Substitutions in a helical minibinder against a 4Fe-4S dicluster protein

The target was a 4Fe-4S dicluster domain-containing protein from the Terrabacteria group, or possibly one domain of it: MAYTITEKCIGCTICARNCPVLAITGEKKKQHMVNDRRCIDCGVCGRSCPQGAVLDNSGETANKISKNQWKKPMIESAVCSACSMCVDGCRFGCLAISMPAFKGDIRVYAELVKPKACVGCGLCESLCPLSAIRMEVIQ

The starting binder had 91 residues: AEMKRIYLRVKRDAERARRGEISVSELIRRAQRAARELAKIAPREAVRKLERALDAIARRARRRSRDPRVQRLLIKAVEKQFQRLWRLLVQ

In silico complex, binder last:
């Protein structure tokens, strides 16, 4: 069961803009809706809603969490194969393959290059075939 | 020369997969064969990294996902592995 938006929604659009899979639609100042076929249950909409208008996948009200408590991907470079699944899957452009240290250097890996753009959704962790990414709170 | 030819072959196979002419699984198998060809002409560690990346992509391809773009990401990931290797070692 996907996240849902209730009548407490004031239409601020924060959830729609921050959805990693674009599952949320709605007009300004009107109640928004979640497409349950697209929702990945990441919780971004719930922890970003200032009105408490989001119910989680258990039907419980999701609580807003300050952005500095949102998780960011931590990449274990020694495990990473540089397959690029996480880079290409992130719509916010947060990840990139590292620059080689010199011409011909094959030791590259995924790294978080735009932490301020990251919404903490965990899609990159889910996409990683080697479990090289862990979502952690970073101060 | 030979490394670029292998890359261009994988790139063409990736386009066939985008058009649905071959499956993503077949693309990955062809890419794995291409990596074995590179083993004869490229540094051992570079080929091992490529093989590890292709194995990872293959493992992900066996996992079904409700995200409809996973197939496109898999195709792009295969192509990028060969493109990146060629650029790192030749240019």
């Amino acid at each position: 069961m996907a996240y849902t938006i209730t009548e407490k929604c004031i239409g601020c659009t924060i959830c729609a803009r921050n959805c990693p899979v674009l599952a949320i639609t709605g007009e300004k100042k009107k109640q928004h809706m979640v497409n349950d076929r697209r929702c990945i249950d990441c919780g971004v909409c719930g922890r970003s809603c200032p009105q408490g208008a989001v119910l989680d996948n258990s039907g419980e009200t999701a609580n807003k969490i300050s952005k500095n408590q949102w998780k960011k991907p931590m990449i274990e470079s020694a495990v990473c194969s540089a397959c690029s699944m996480c880079v290409d899957g992130c719509r916010f452009g947060c990840l990139a393959i590292s620059m080689p240290a010199f011409k011909g250097d094959i030791r590259v890996y995924a790294e978080l290059v735009k932490p301020k753009a990251c919404v903490g959704c965990g899609l990159c962790e889910s996409l990683c075939p080697l479990s090289a990414i862990r979502m952690e709170v970073i101060q | 020369a030979e490394m670029k030819r292998i890359y261009l072959r994988v790139k063409r196979d990736a386009e066939r997969a985008r058009r649905g002419e071959i499956s993503v699984s077949e693309l990955i198998r062809r890419a794995q064969r291409a990596a074995r060809e590179l083993a004869k002409i490229a540094p051992r560690e570079a080929v091992r990294k490529l093989e590890r990346a292709l194995d990872a992509i293959a493992r992900r391809a066996r996992r079904r996902s409700r995200d409809p773009r996973v197939q496109r990401l898999l195709i792009k990931a295969v192509e990028k592995q060969f493109q990146r290797l060629w650029r790192l070692l030749v240019q």

The binder met the target with its third and fourth helices. Helix 3 ran from the target's Ile106 to its Pro129 and Leu130, while helix 4 lay across the target's Cys83, Met85 and Asp88 and reached the loop around Gly104. All structures and binding effects described here were computed, not measured. Each design was compared with the parent sequence, meaning the best one up to that point.

The first design, Lys80→Thr in helix 4, was predicted to be neutral. Lysine had lain against the target's Ser84 and formed a salt bridge with its Asp88, whereas threonine only grazed Ser84. The salt bridge therefore seemed dispensable, though the parent sequence kept its lysine.

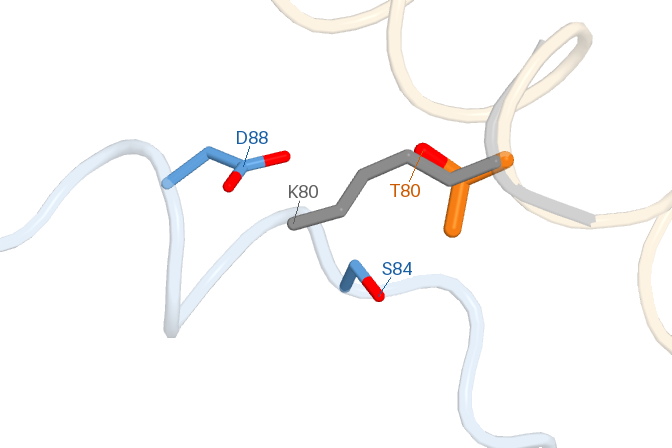
Lys80→Thr is shown with the old side chain in gray, the new one in orange and the target's Ser84 and Asp88 in blue. Throughout, dashed lines are the polar contacts of just the one model drawn; a bond that most other predictions lack is treated as absent in the text.

Arg52→Leu in helix 3 ranked about level with the parent sequence and was set aside. Both side chains merely brushed the target's Ser81, so leucine apparently found little surface to cover.

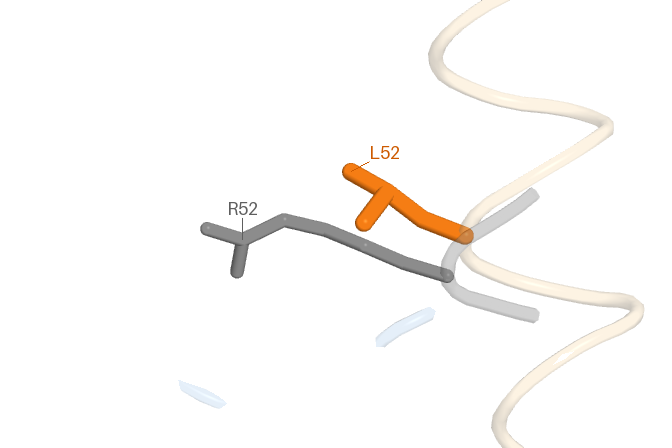
Arg52→Leu is shown with no target residue near enough to be drawn.

Ala53→Leu, also in helix 3, made the design more likely to bind, by the model. Alanine had scarcely reached the target's Ser81, but leucine settled against Ser81, Cys83 and Leu130, probably filling a largely nonpolar space that a methyl group left open. Nearby, the binder's Ile57 shifted from the target's Cys83 to Pro129. The binder's Lys49 moved its hydrogen bond from the target backbone at Val108 to Ile106, and its Arg60 gained one at Ser126. This design became the parent sequence.

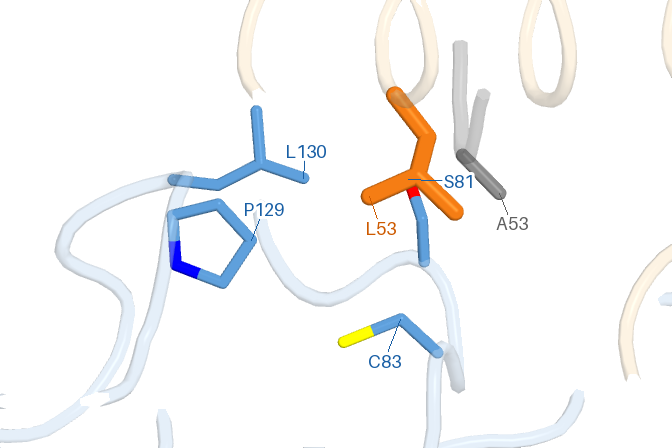
Ala53→Leu is shown with the target's Ser81, Cys83, Pro129 and Leu130.

Arg69→Met in helix 4 was predicted to be neutral and was not kept. It removed a positive charge near the target's Arg38 and added a contact with its Leu123. Both changes look favorable, so the contacts do not explain the result.

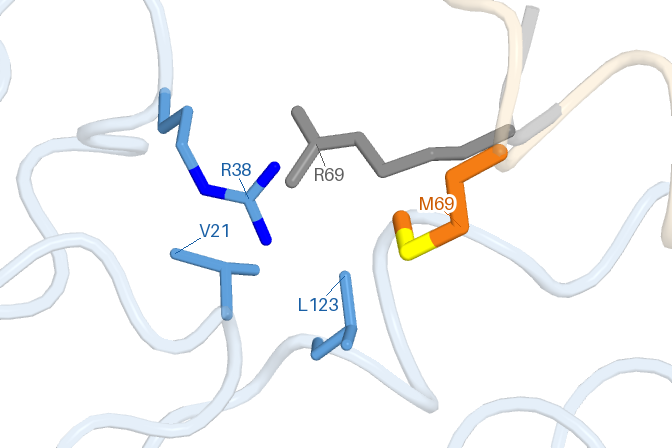
Arg69→Met is shown with the target's Val21, Arg38 and Leu123.

With Glu45→Asp in helix 3, the ranking hardly moved, and the parent sequence stood. Glutamate had rested on the target's Ile106, which the shorter aspartate only just reached, suggesting that this contact contributed little.

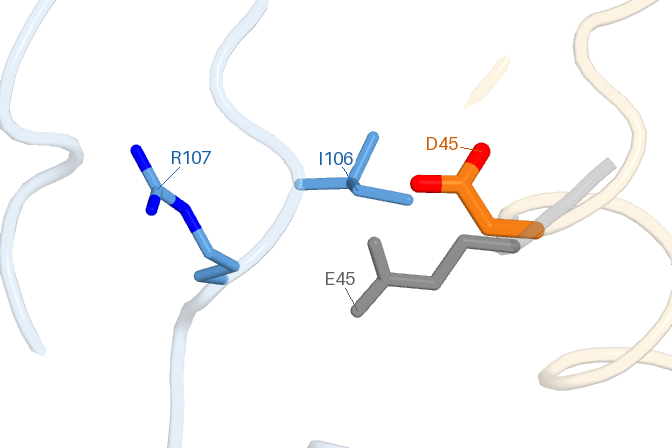
Glu45→Asp is shown with the target's Ile106 and Arg107.

Gln91→Trp, at the binder's C-terminus, left the design about as likely to bind, by the model. Glutamine had leaned on the target's Lys103, while the large indole ring made only glancing contact. Chain ends are often mobile, which may explain the indifference. Glutamine stayed.

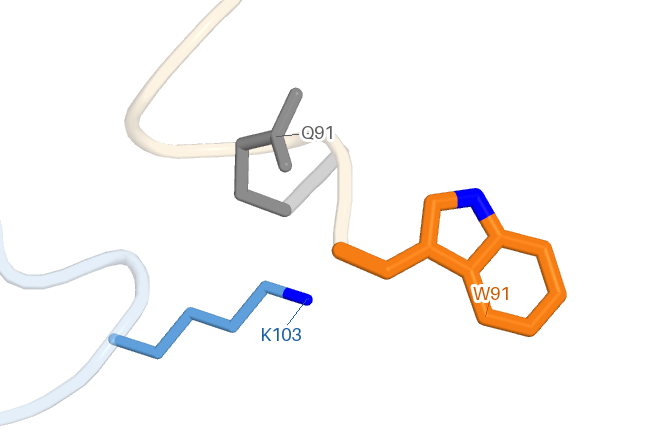
Gln91→Trp is shown with the target's Lys103.

Glu45→Arg reversed a charge on helix 3 and was predicted to be neutral. Like aspartate, arginine gave up most of the contact with the target's Ile106. Elsewhere, the binder's Gln81 gained a hydrogen bond to the target backbone at Ser81, and its Leu88 gained one at Gly104 along with a contact with Pro129. These brought no evident net benefit, and glutamate was retained.

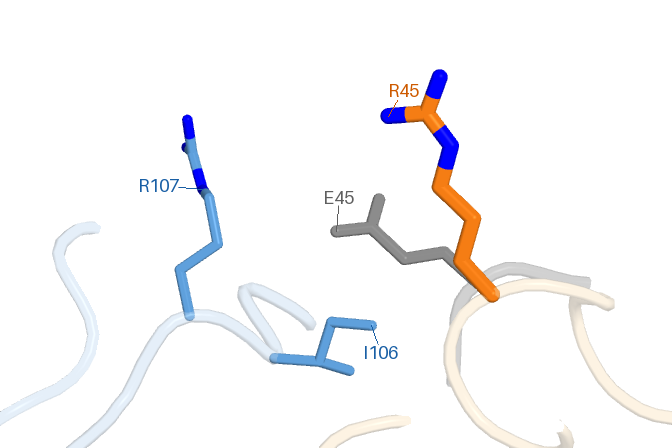
Glu45→Arg is shown with the target's Ile106 and Arg107.

The design carrying Arg60→Met in helix 3 ranked higher. Arginine had touched the target's Leu127 and donated hydrogen bonds to the backbone of Ser126 and Leu127. Methionine lost those bonds and lay against both Leu127 and Pro129. A charged group is costly to strip of water, so a flexible nonpolar side chain plausibly suited this patch better. Met60 joined Leu53 in the parent sequence.

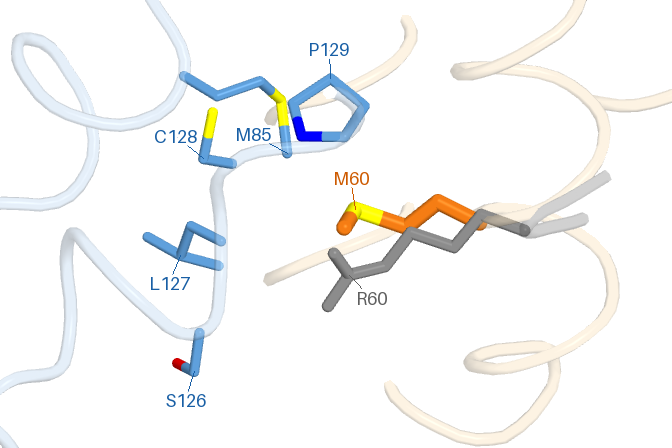
Arg60→Met is shown with the target's Met85, Ser126, Leu127, Cys128 and Pro129.

Arg52→Lys made no clear difference to the ranking and was dropped. In this parent sequence, arginine formed a hydrogen bond to the target backbone at Val79 and touched Leu130, while lysine held no steady contact. Together with the earlier leucine, this suggested that little depended on position 52.

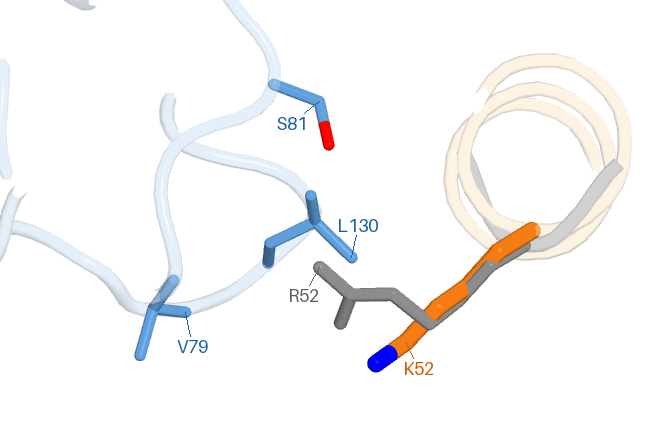
Arg52→Lys is shown with the target's Val79, Ser81 and Leu130.

Arg84→Leu in helix 4 was predicted to be beneficial. Both residues sat against the target's Val108, but leucine could presumably cover it without bringing a charge to a nonpolar surface. The binder's Leu89 also gained contact with the target's Ile106, and its Gln81 and Leu88 formed hydrogen bonds to the target backbone at Ser81 and Gly104. Those two bonds had also appeared with the neutral Glu45→Arg, so they were unlikely to be the whole explanation. Leu84 was carried forward.

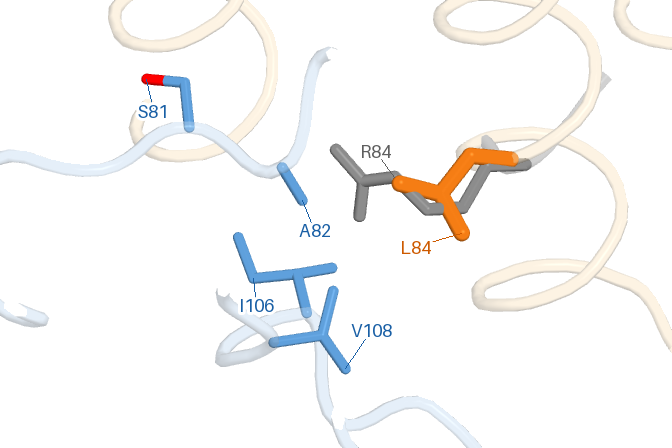
Arg84→Leu is shown with the target's Ser81, Ala82, Ile106 and Val108.

Arg69→Met, tried on the updated parent sequence, ranked about the same and was again left out. Arginine now skimmed the target's Val21 and Ile40, and methionine its Leu123 and Leu127, as might be expected at the rim of an interface.

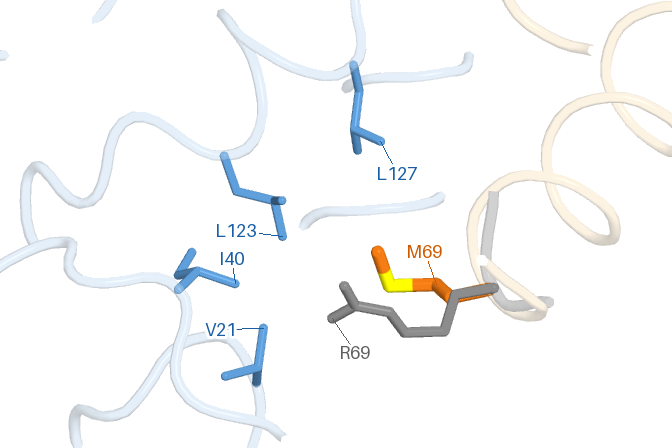
Arg69→Met is shown with the target's Val21, Ile40, Leu123 and Leu127.

For Gln81→Ile in helix 4, the prediction was neutral. Glutamine had made hydrogen bonds to the target backbone at Ser81 and Ala82 and had pressed against Cys83, whereas isoleucine only grazed Ala82. The contacts do not reveal why so much could be lost without penalty. The parent sequence kept Gln81.

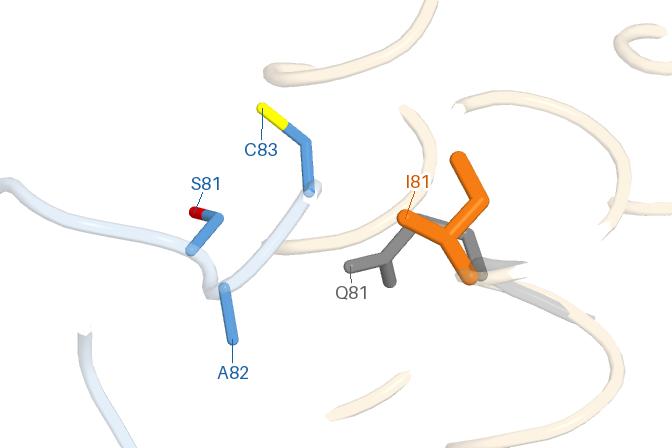
Gln81→Ile is shown with the target's Ser81, Ala82 and Cys83.

Leu53→Ala restored the starting residue and made the design less likely to bind, by the model. The contacts with the target's Cys83 and Leu130 disappeared, leaving a faint touch on Ser81. This supported the idea that nonpolar bulk mattered here even with Met60 and Leu84 present, and leucine was retained.

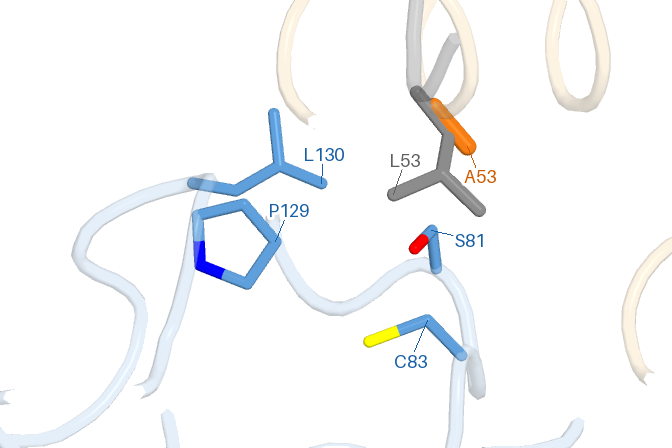
Leu53→Ala is shown with the target's Ser81, Cys83, Pro129 and Leu130.

Ala56→Ile, one turn along helix 3, ranked lower and was discarded. Isoleucine met the same target residues as alanine, Pro129 and Leu130. However, the binder's Leu53, Ile57 and Ala77 lost their respective contacts with the target's Leu130, Pro129 and Cys83, although its Met60 gained one with the target's Met85. The extra bulk probably propped the binder away from a surface that alanine already fitted.

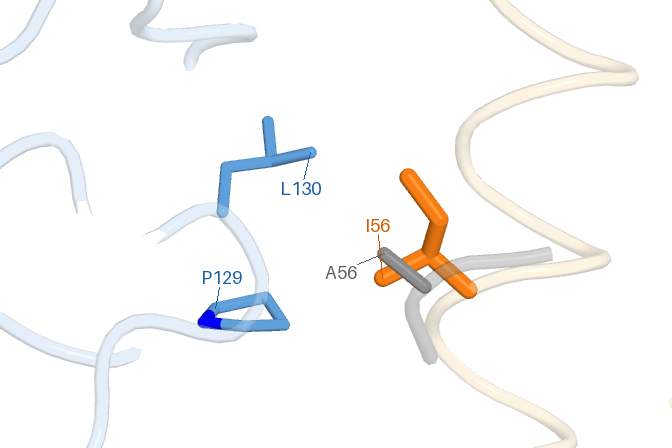
Ala56→Ile is shown with the target's Pro129 and Leu130.

Lys49→Gln in helix 3 was predicted to be neutral. Glutamine preserved the contact with the target's Ser81 but lost the hydrogen bond to its Ile106 backbone. The binder's Glu45 also came away from Ile106, while its Arg52 gained a hydrogen bond to Ser81, perhaps in compensation. Lysine remained in place.

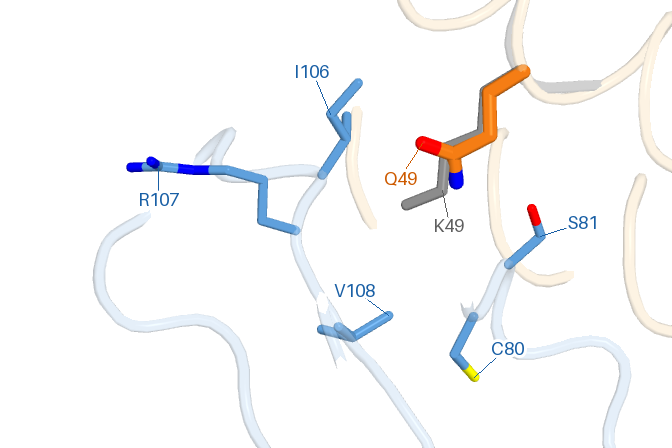
Lys49→Gln is shown with the target's Cys80, Ser81, Ile106, Arg107 and Val108.

Ala56→Val was predicted to be deleterious. Valine still touched the target's Pro129 and Leu130, but the binder's Ile57 and Ala77 again parted from the target's Pro129 and Cys83. Valine and isoleucine both branch at the beta carbon, which adds bulk near the backbone and suits a helix less well than alanine does. Either effect could have contributed, and Ala56 stayed.

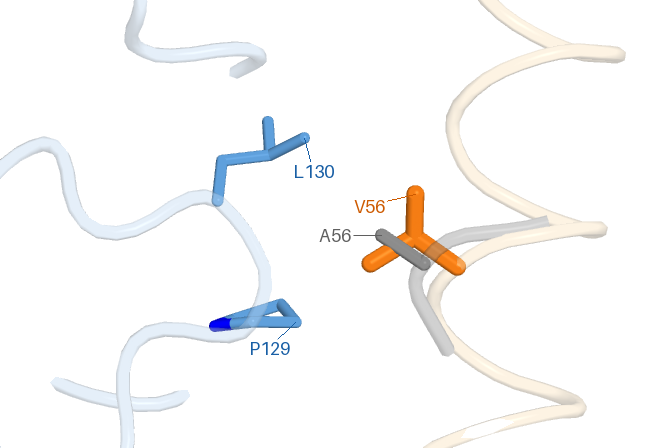
Ala56→Val is shown with the target's Pro129 and Leu130.

Lys80→Tyr ranked alongside the parent sequence and was not adopted. Tyrosine kept the contact with the target's Ser84 and exchanged the Asp88 salt bridge for a contact with Cys83. As with threonine, losing the charge pair had no clear predicted cost.

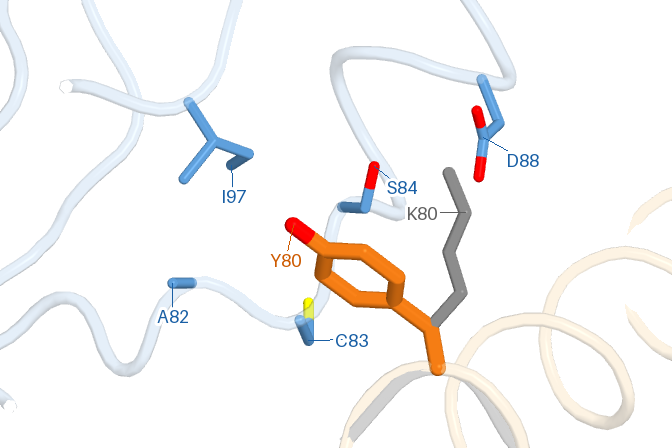
Lys80→Tyr is shown with the target's Ala82, Cys83, Ser84, Asp88 and Ile97.

The best design of the series combined Ala53→Leu, Arg60→Met and Arg84→Leu. It ranked far higher than the starting binder, and its interface was predicted with confidence.

Its sequence was: AEMKRIYLRVKRDAERARRGEISVSELIRRAQRAARELAKIAPREAVRKLERLLDAIARMARRRSRDPRVQRLLIKAVEKQFQLLWRLLVQ

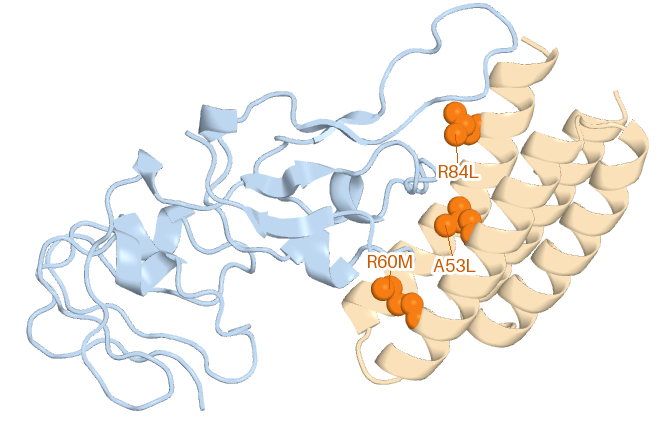
The whole final complex is shown with the target in pale blue, the binder in pale orange and the side chains that differ from the start as orange spheres.

For this target, the predictions favored nonpolar side chains sized to the available space. On the binder, that meant leucine at 53 against the target's Ser81, Cys83 and Leu130, methionine at 60 against Leu127 and Pro129, leucine at 84 against Val108, and a small alanine at 56 where helix 3 passed close to Pro129 and Leu130. The binder's Leu73, Leu74 and Ala77 also covered the target's Met85, and its Ala46, Leu88 and Leu89 met the target's Ile106, although these positions were never varied.

The predictions disfavored alanine at binder position 53, beta-branched residues at 56, and arginine at 60 or 84, even where arginine offered hydrogen bonds. Positions 45, 49, 52, 69, 80, 81 and 91 tolerated the substitutions tried, so predicted binding appeared to depend more on a close nonpolar fit than on any single polar contact tested.